Our target is the ferredoxin subunit of a non-heme iron oxygenase: MAIAEHTIQFLCPTSEVTPDCPKRVELADHPPLAIFNLNGEFHVTDDTCTHGEASLCDGEIVGDVVECPFHQGAFDIRTGEAVGAPCVVNLKTYPVVIENGIVGIRLGQ

We start from this antibody Fv: VH: QVQLQQSGPELVKPGASVKMSCKASGYNVLYSMMGWVKQRTGQGLEWIGEISFLYGLTYYNEKFKDKATLTADKSSNTAYMQLSSLTSEDSAVYFCARWVMVGKQFRSYWGQGTTVTVSS VL: DIELTQSPASLSASVGETVTITCRASGNIRNRLAWYQQKQGKSPQLLVYKASNLKDGVPSRFSGSGSGTQYSLKINSLQPEDFGSYYCQHYYRGPYWTFGGGTKLEIK

Modelled complex:
């Protein structure tokens, strides 16, 4: 039995996340998540900016980078790397699994 | 409803230190910052710095980095500021403040202020 | 570090007048500017955010405007409860936020 299939948390259909419209997902007992669609490739991060209290789903996306709507801090969506001041703490990312058109992640990884 | 409750007034001697608190309620503090602002009587507002509850990451106005020390205790939802080597210049009201973006709306919440009086 | 220069430092006006307070940033802050009112003995209260957005519950006689480095707060038809101090604050690309020096508005 693959250990990953016991830890997969499904989030939403792929159709709900377009390149210009990231999706915020709330989970019980976990910080909210952001789902990004970068040219058909899905990426999941924590939704809360690591500097200021703001949702990255409300941020501006330029290429592979999301800018926090509050202070213009920035993160690489694929890696979570803080790439623009004032953000210095990297954004947590989650391995993505796509099953039957549904975006999921491996929690605990 | 968001509330920021600050500790009571402090009367202290020159050269001493003082530590004040700001207890947050009505929201999840884990992903928030707590800012601190100084106001001397009859004078303007000065941003001192801010601290992240989750990461413990601090940002200081350069003017205050050798004066103020910010800490936070996420288990008690309380942020602290310690002022060291007090002089009469440190007599002021000190506010804690939370700035947040909810959707596209900027919001600010302020504590009631802690008055520090430095006297010989 | 971006500094804010607020003017005038003080202003006397009569009830019913229109007043304008200005805030100049030393660099472009992309409309990340807030205005606060502070009554004596009280904590500041937000009036305007993102240069021109009025906070819910703030009377419509208040308005903010500007872009780039030049911003203004306008109060139409001044009321007795409007006297107090006003501050601009930027929140662009922190971590170092500053307040303008403040404007004390006195009702004549």
């Amino acid at each position: 039995m693959a250990i990953a299939e016991h830890t997969i948390q499904f989030l939403c259909p792929t159709s709900e996340v377009t390149p210009d419209c990231p999706k915020r997902v709330e989970l019980a007992d976990h910080p909210p998540l952001a789902i990004f669609n970068l040219n058909g490739e899905f990426h999941v991060t924590d939704d809360t900016c690591t500097h200021g209290e703001a949702s990255l789903c409300d941020g501006e996306i330029v290429g592979d980078v999301v800018e926090c709507p509050f202070h213009q801090g920035a993160f690489d969506i694929r890696t979570g790397e803080a790439v623009g001041a004032p953000c210095v703490v990297n954004l947590k990312t989650y391995p993505v699994v796509i099953e039957n058109g549904i975006v999921g992640i491996r929690l605990g990884q | 409803q968001v509330q920021l409750q600050q500790s009571g007034p402090e009367l202290v001697k020159p050269g001493a230190s003082v530590k004040m608190s700001c207890k947050a309620s009505g929201y999840n503090v884990l992903y928030s910052m707590m800012g601190w602002v100084k106001q001397r009587t009859g004078q303007g507002l000065e941003w001192i710095g801010e601290i992240s509850f989750l990461y413990g990451l601090t940002y200081y106005n350069e003017k205050f980095k050798d004066k103020a020390t910010l800490t936070a205790d996420k288990s008690s939802n309380t942020a602290y500021m310690q002022l060291s080597s007090l002089t009469s210049e440190d007599s002021a009201v000190y506010f804690c403040a939370r700035w947040v973006m909810v959707g596209k709306q900027f919001r600010s919440y302020w504590g009631q202020g802690t008055t520090v009086t430095v006297s010989s | 570090d971006i500094e804010l220069t607020q003017s005038p430092a003080s202003l006397s006006a009569s009830v019913g007048e229109t007043v304008t307070i200005t805030c100049r940033a030393s660099g472009n802050i992309r409309n990340r500017l807030a205005w606060y009112q502070q009554k004596q003995g009280k904590s500041p209260q937000l009036l305007v955010y993102k240069a021109s957005n009025l906070k819910d519950g703030v009377p419509s006689r208040f308005s903010g405007s500007g872009s780039g480095t030049q911003y203004s707060l306008k109060i139409n038809s001044l009321q007795p409860e409007d006297f107090g101090s006003y501050y601009c604050q930027h929140y662009y690309r922190g971590p170092y936020w500053t307040f303008g020096g403040g404007t004390k508005l006195e009702i004549k």

The site is mostly loops. One stretch carries T50, H51, G52 and the acidic E53, and another carries P69, F70, H71 and Q72. Around them lie P31, P86, V89 and more acids: D58 in a helix, E60 and E67 in strands.

Antibody residues always carry VH or VL, unlabelled residues are the target's, and numbering is sequential along each chain. Every structure and every effect we discuss is a computer prediction, with nothing measured. Each variant is built on the best design so far, which we call the parent sequence.

## Variant 1: VL 30

We begin in CDR-L1, with R to L at position 30 of VL. The arginine just grazes E60, E67 and Q72. This swap is computed to be unfavorable, so we keep the arginine. The leucine variant cannot be placed reliably on the target, but a positive charge near these glutamates plausibly helps even without close contact.

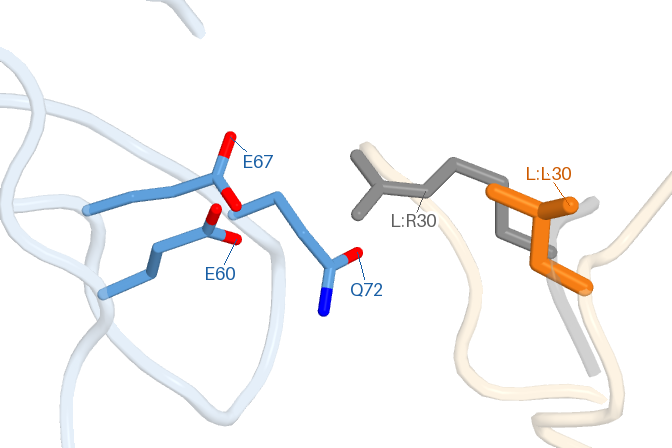
R to L at VL position 30 beside E60, E67 and Q72, with the old side chain gray, the new one orange and target residues blue. Throughout, dashed lines are the polar contacts of just the one model drawn; the text goes by what most predictions agree on, which may be fewer bonds.

## Variant 2: VH 98 and VL 93

Now take two swaps together: R to N at position 98 of VH, and R to N at position 93 of VL. The first arginine forms a salt bridge with E53; the second bonds backbone to backbone with H71 and rests against Q72. The pair is disfavored by the calculation and dropped. Its binding geometry is uncertain, and although the lost charge near E53 is a suspect, either swap could be responsible.

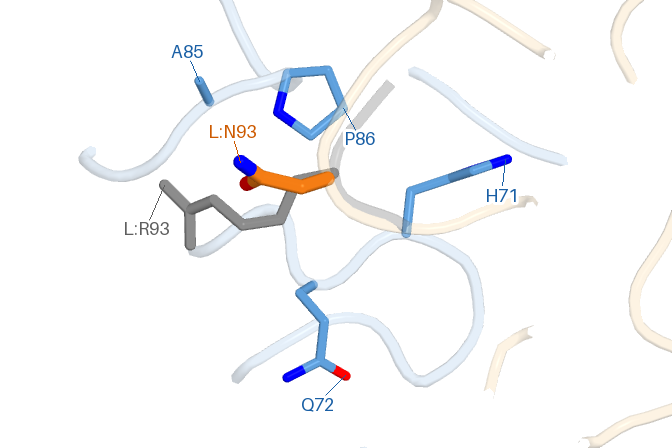
R to N at VL position 93, overlaid on the parent's pose near H71, Q72, A85 and P86.

## Variant 3: VL 91

In CDR-L3 we have Y to P at position 91 of VL, where the tyrosine lies against F70. Proline is computed to be favorable and enters the parent sequence.

It still touches F70, while VH M101 gains a backbone hydrogen bond with S55 and contact with P69, and VH M33 meets G52. Some contacts go, including hydrogen bonds from VH E50 to H51 and from VH Y59 to P86. Perhaps the smaller, rigid residue lets the neighboring loops settle differently.

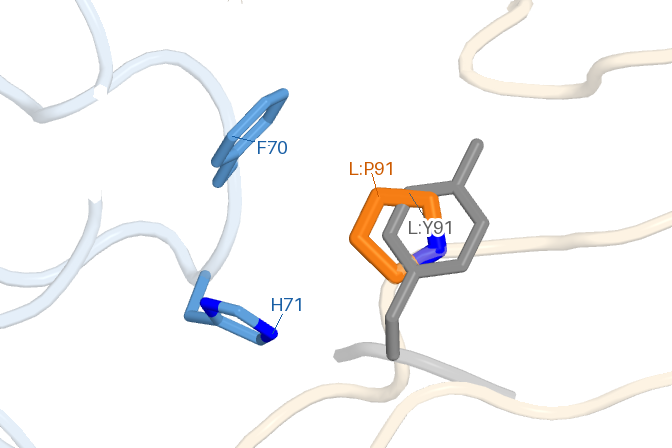
Y to P at VL position 91, with F70 and H71.

## Variant 4: VH 50

Next comes E to H at position 50 of VH, in CDR-H2. By now the glutamate only brushes H51. The swap is favored by the calculation, and we carry it forward. The new histidine hydrogen-bonds to the backbone of H51, and VH M33 gains packing and a backbone hydrogen bond with E53. A largely neutral ring that can donate a hydrogen bond may suit this acidic surface better than a carboxylate.

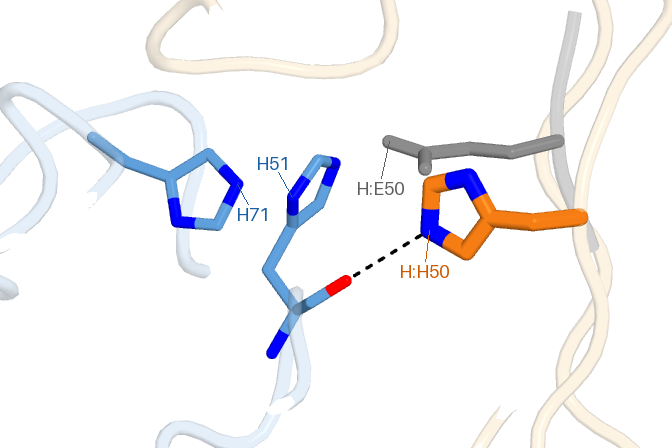
E to H at VH position 50, with the target's H51 and H71.

## Variant 5: VH 99

What about W to I at position 99 of VH? This CDR-H3 tryptophan makes only glancing contact with E53 and F70. Isoleucine is computed to be strongly unfavorable, and the tryptophan stays. No dependable pose emerges. Such light contacts do not explain so large an effect; the ring may instead support the loop's shape.

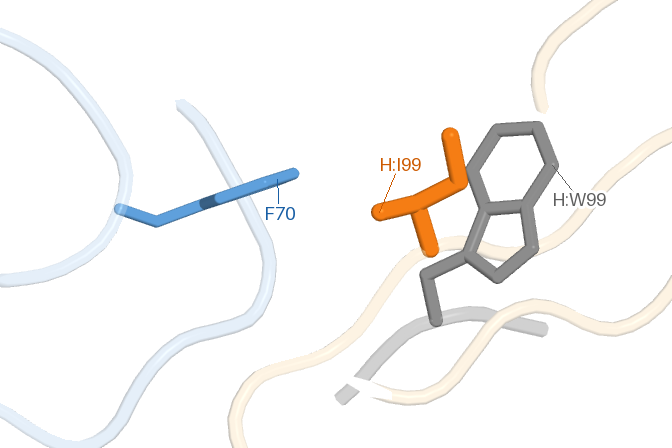
W to I at VH position 99, next to F70.

## Variant 6: VH 32 and 106

This variant combines S to G at position 32 with F to M at position 106, both in VH. The serine skims E53, and the phenylalanine sits against F70. Together they are strongly disfavored by the calculation, and neither is kept. Without a trustworthy pose, we can only suggest that glycine loosens CDR-H1, that methionine replaces an aromatic contact poorly, or both.

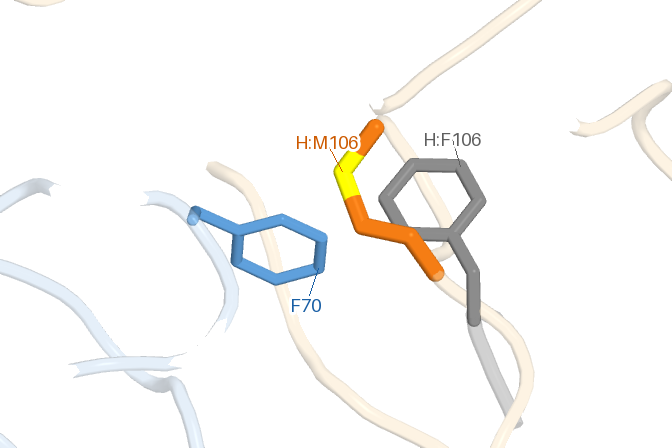
F to M at VH position 106, next to F70.

## Variant 7: VH 99

We return to the tryptophan at the fringe of E53 and F70, with W to F at position 99 of VH. The result is computed to be unfavorable, though less so than isoleucine, and the parent sequence stands.

Phenylalanine does contact F70, and VH Y55 gains a hydrogen bond to D46. But VH M33 lets go of E53, and VH Y31 loses its bond to the D29 backbone. The order of tryptophan, phenylalanine and isoleucine suggests that both size and aromatic shape matter.

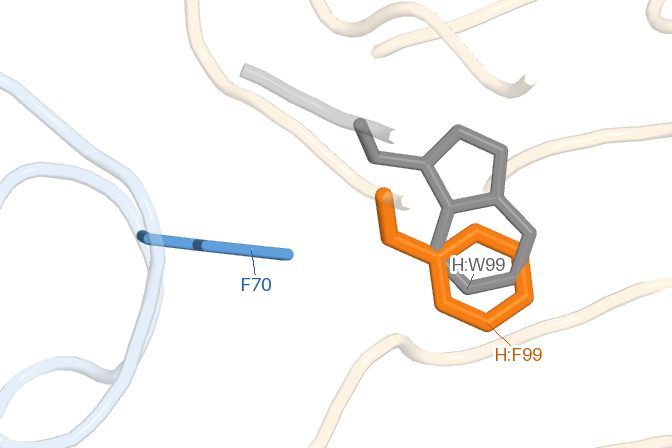
W to F at VH position 99, with F70.

## Variant 8: VL 95

Over in CDR-L3, consider P to Y at position 95 of VL. The proline has only a faint contact with H51. Tyrosine is strongly disfavored by the calculation, so proline remains. The variant has no convincing placement, possibly because the loop needs proline's restricted backbone or has no room for a large ring.

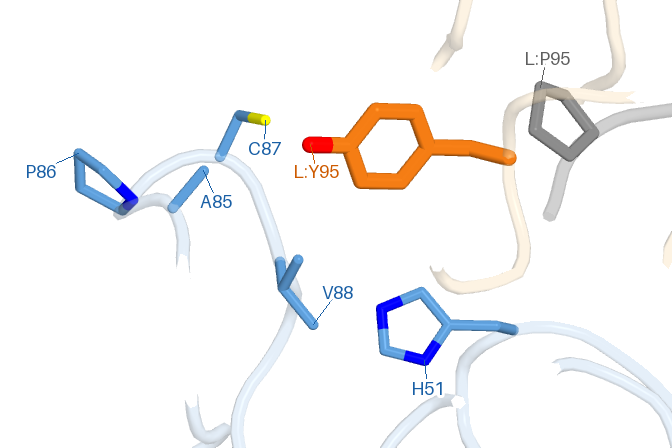
P to Y at VL position 95, near H51 and the stretch from A85 to V88.

## Variant 9: VH 33 and 101

Here two VH methionines change: M to Y at position 33 and M to F at position 101. The first lies along H51, G52 and E53. The second pairs its backbone with E53 and S55 and touches A54, P69 and F70. The combination is computed to be strongly favorable, and both swaps join the parent sequence.

Those contacts survive. VH Y33 adds hydrogen bonds to the target backbone from C49 through G52, and VH F101 also reaches D58. Nearby, VH S32 bonds to E53, while VH Y31 releases D29 and H30. The rings probably fill the site more fully, but we cannot divide the credit between them.

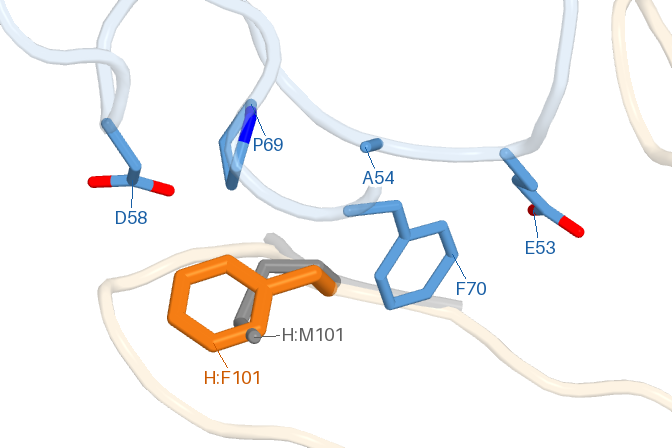
M to F at VH position 101, among E53, A54, D58, P69 and F70.

## Variant 10: VH 104

Further along CDR-H3 is K to S at position 104 of VH. The lysine leans on D58 and hydrogen-bonds to it through its own backbone. Serine is strongly disfavored by the calculation and is set aside. The pose is unresolved. Since serine could make the same backbone bond, the loss probably reflects lysine's length or positive charge.

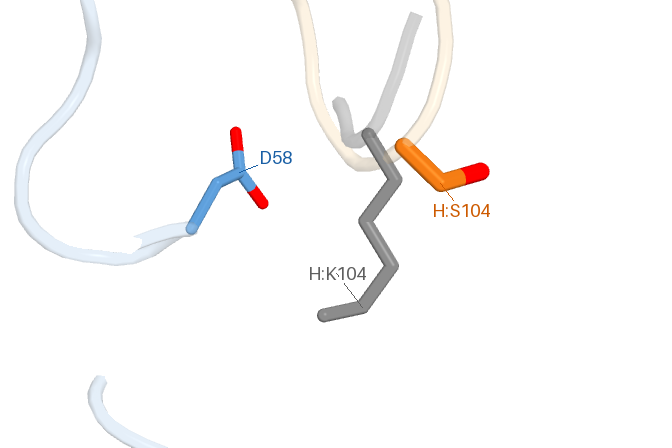
K to S at VH position 104, overlaid on the parent's pose beside D58.

## Variant 11: VH 59 and 98

Our next VH pair is Y to L at position 59 and R to Q at position 98. The tyrosine touches H51 and bonds to the T50 backbone, while the arginine pairs with E53. This variant is computed to be strongly unfavorable, and we discard it. No reliable complex is predicted. Leucine lacks the hydroxyl and glutamine lacks the charge, so either could contribute.

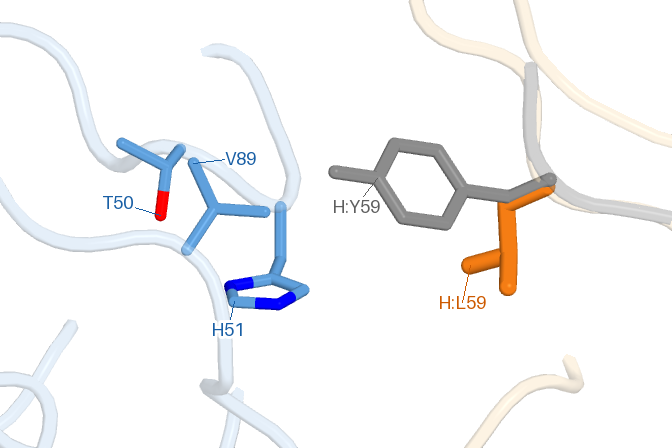
Y to L at VH position 59, overlaid on the parent's pose with T50, H51 and V89.

## Variant 12: VH 98

Now the salt-bridge partner of E53 changes alone, with R to G at position 98 of VH. Glycine is strongly disfavored by the calculation, leaving the parent sequence unchanged. Again the geometry is uncertain. Every replacement tried here removes the positive charge, which points to the salt bridge, although glycine may also make CDR-H3 too flexible.

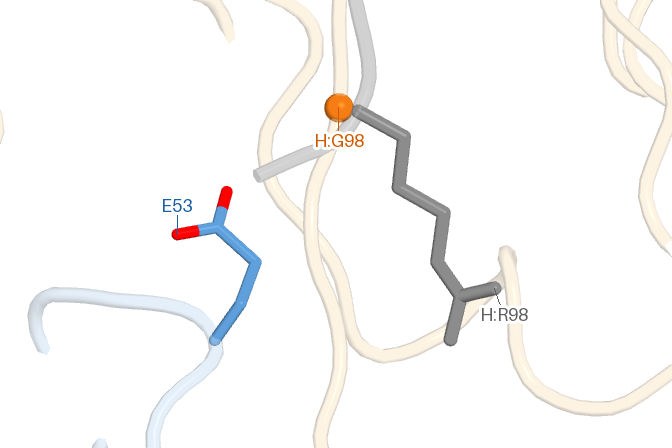
R to G at VH position 98, with E53.

## Variant 13: VH 106

Take F to H at position 106 of VH, where the phenylalanine meets F70. This swap is computed to be strongly unfavorable and is not retained. The pose shifts, and histidine finds no consistent partner. VH L30 loses P31, and the hydrogen bonds from VH S32 to E53 and from VH H50 to H51 disappear. A nonpolar ring against F70 seems to help position the whole antibody.

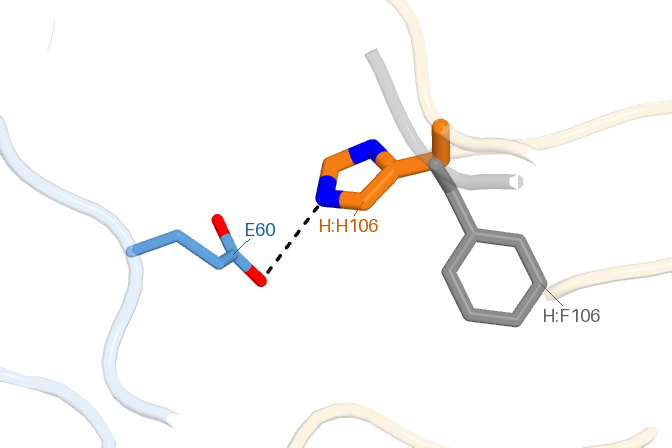
F to H at VH position 106 near E60, with the parent antibody overlaid on the new pose.

## Variant 14: VH 33

In CDR-H1 we try Y to R at position 33 of VH. The tyrosine bonds to the backbone from C49 to G52 and lies against H51, G52 and E53. Arginine is strongly disfavored by the calculation, so tyrosine stays. There is no credible pose to inspect. Despite the nearby acid, a flexible, charged side chain apparently cannot stand in for this ring.

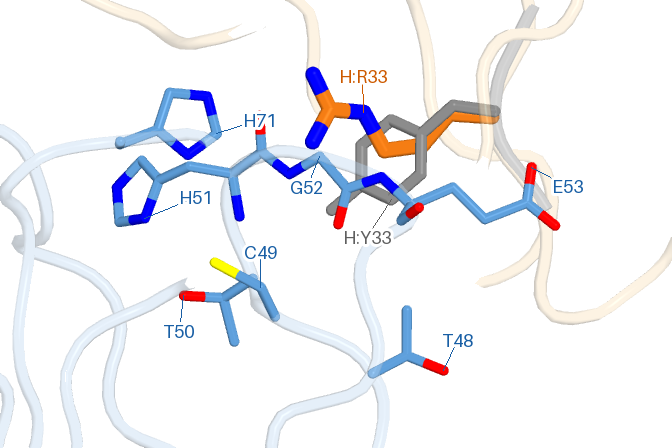
Y to R at VH position 33, overlaid on the parent's pose with T48 through E53 and H71.

## Variant 15: VH 57

In CDR-H2 comes L to I at position 57 of VH. In the parent sequence, this leucine has no persistent contact with the target. Isoleucine is favored by the calculation, and we adopt it.

It nestles against V89, perhaps because branching closer to the backbone puts nonpolar surface within reach. VH Y31 regains H30 and VL R93 meets Q72, while VH L30 leaves P31 and VH S32 loses its bond to E53.

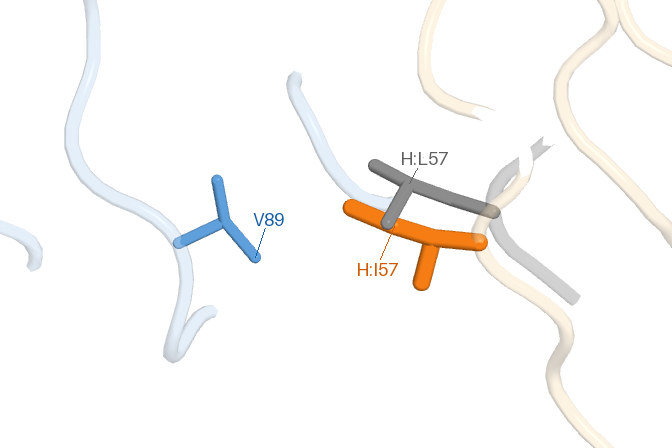
L to I at VH position 57, beside V89.

## Variant 16: VH 33

Now consider Y to F at position 33 of VH. The tyrosine currently bonds to the backbone of C49, T50 and H51, and covers H51 through E53. Phenylalanine is computed to be unfavorable, and we keep the parent sequence. Its ring preserves the packing, but those hydrogen bonds vanish, as does the one from its own backbone to E53. Because only the hydroxyl differs, that group appears to help anchor this target loop.

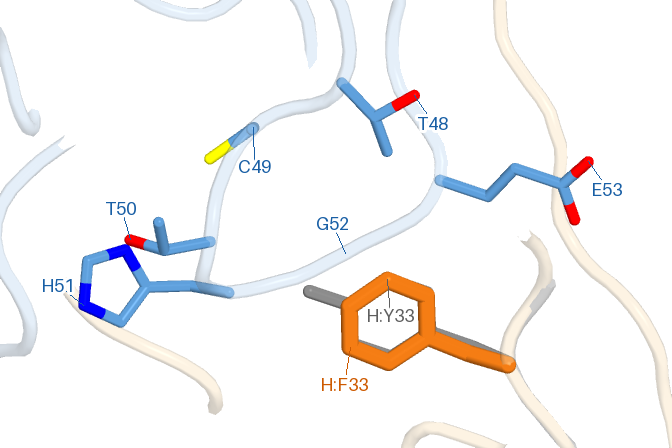
Y to F at VH position 33, along T48 through E53.

## Variant 17: VH 55 and 98

This VH variant pairs Y to N at position 55 with R to N at position 98. The tyrosine rests on T50, and the arginine makes its salt bridge with E53. Strongly disfavored by the calculation, the pair is left behind. Its placement is unclear. The outcome fits the other losses of this arginine, so we cannot tell what the tyrosine swap adds.

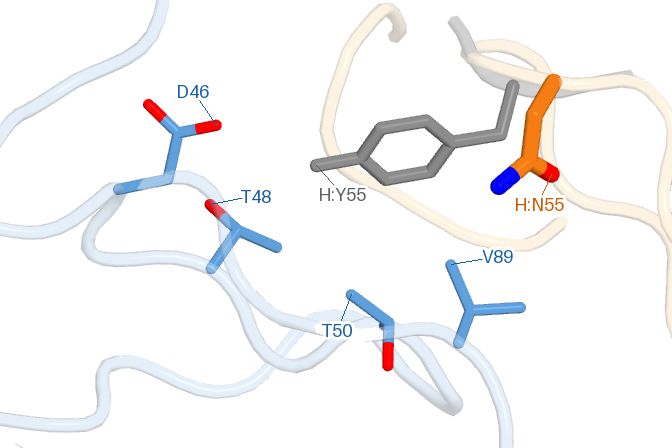
Y to N at VH position 55, overlaid on the parent's pose with D46, T48, T50 and V89.

## Variant 18: VH 33

Here is Y to W at position 33 of VH, replacing the tyrosine that bonds and packs along the C49 to E53 loop. Tryptophan is computed to be strongly unfavorable and is not kept.

It covers T50 through E53 but loses the hydrogen bonds to C49, T50 and H51. Across the interface, VL Y92 leaves H71 and Q72, and VL Y96 leaves H51. Its bulk may disturb the fit, which would explain why it fares worse than phenylalanine.

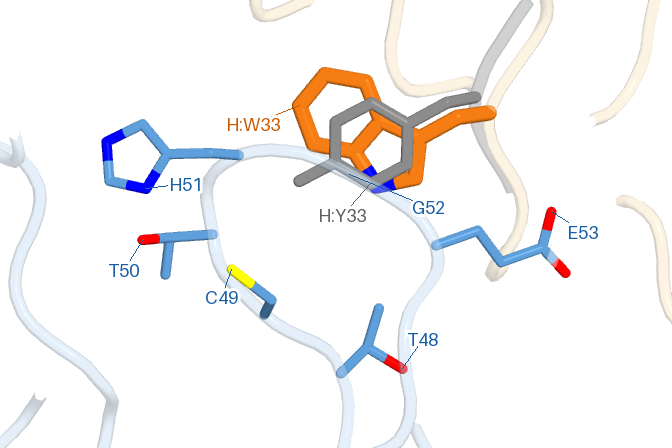
Y to W at VH position 33, along T48 through E53.

## What this target wants

The best design carries VH Y33, VH H50, VH I57, VH F101 and VL P91: VH: QVQLQQSGPELVKPGASVKMSCKASGYNVLYSYMGWVKQRTGQGLEWIGHISFLYGITYYNEKFKDKATLTADKSSNTAYMQLSSLTSEDSAVYFCARWVFVGKQFRSYWGQGTTVTVSS VL: DIELTQSPASLSASVGETVTITCRASGNIRNRLAWYQQKQGKSPQLLVYKASNLKDGVPSRFSGSGSGTQYSLKINSLQPEDFGSYYCQHPYRGPYWTFGGGTKLEIK

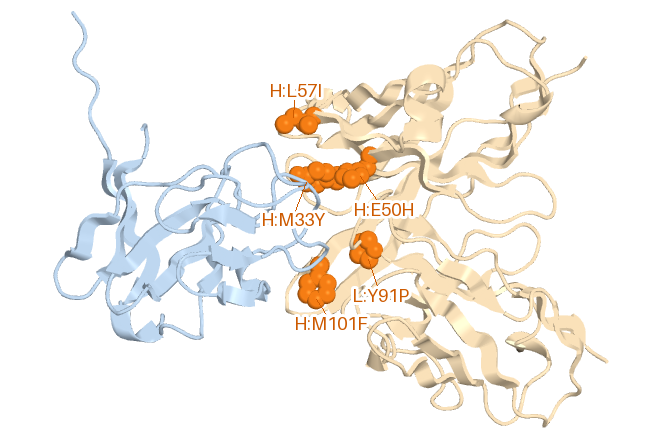
The whole final complex, with the target pale blue, the antibody pale orange and side chains that differ from the start as orange spheres.

Compared with the start, this design is strongly favored by the calculation, and its interface is predicted with confidence.

Along the C49 to S55 stretch, the predictions favor hydrogen bonds to the target's backbone, from tyrosine at VH 33, histidine at VH 50 and the main chain of VH 101, where phenylalanine is supported only as part of a pair. Facing the acids, they favor positive side chains: VH R98 at E53, VH K104 by D58, and VL R30, which ends up forming salt bridges with E60 and E67. Against the nonpolar residues, they favor VH F106 and the compact VL P91 at F70, and VH I57 at V89.

The predictions argue against removing those charges, putting a polar ring at VH 106, or trading VH Y33 for something bulkier, charged or without its hydroxyl. They also favor keeping VH W99 and VL P95, which suggests that a residue can matter greatly while hardly meeting the target.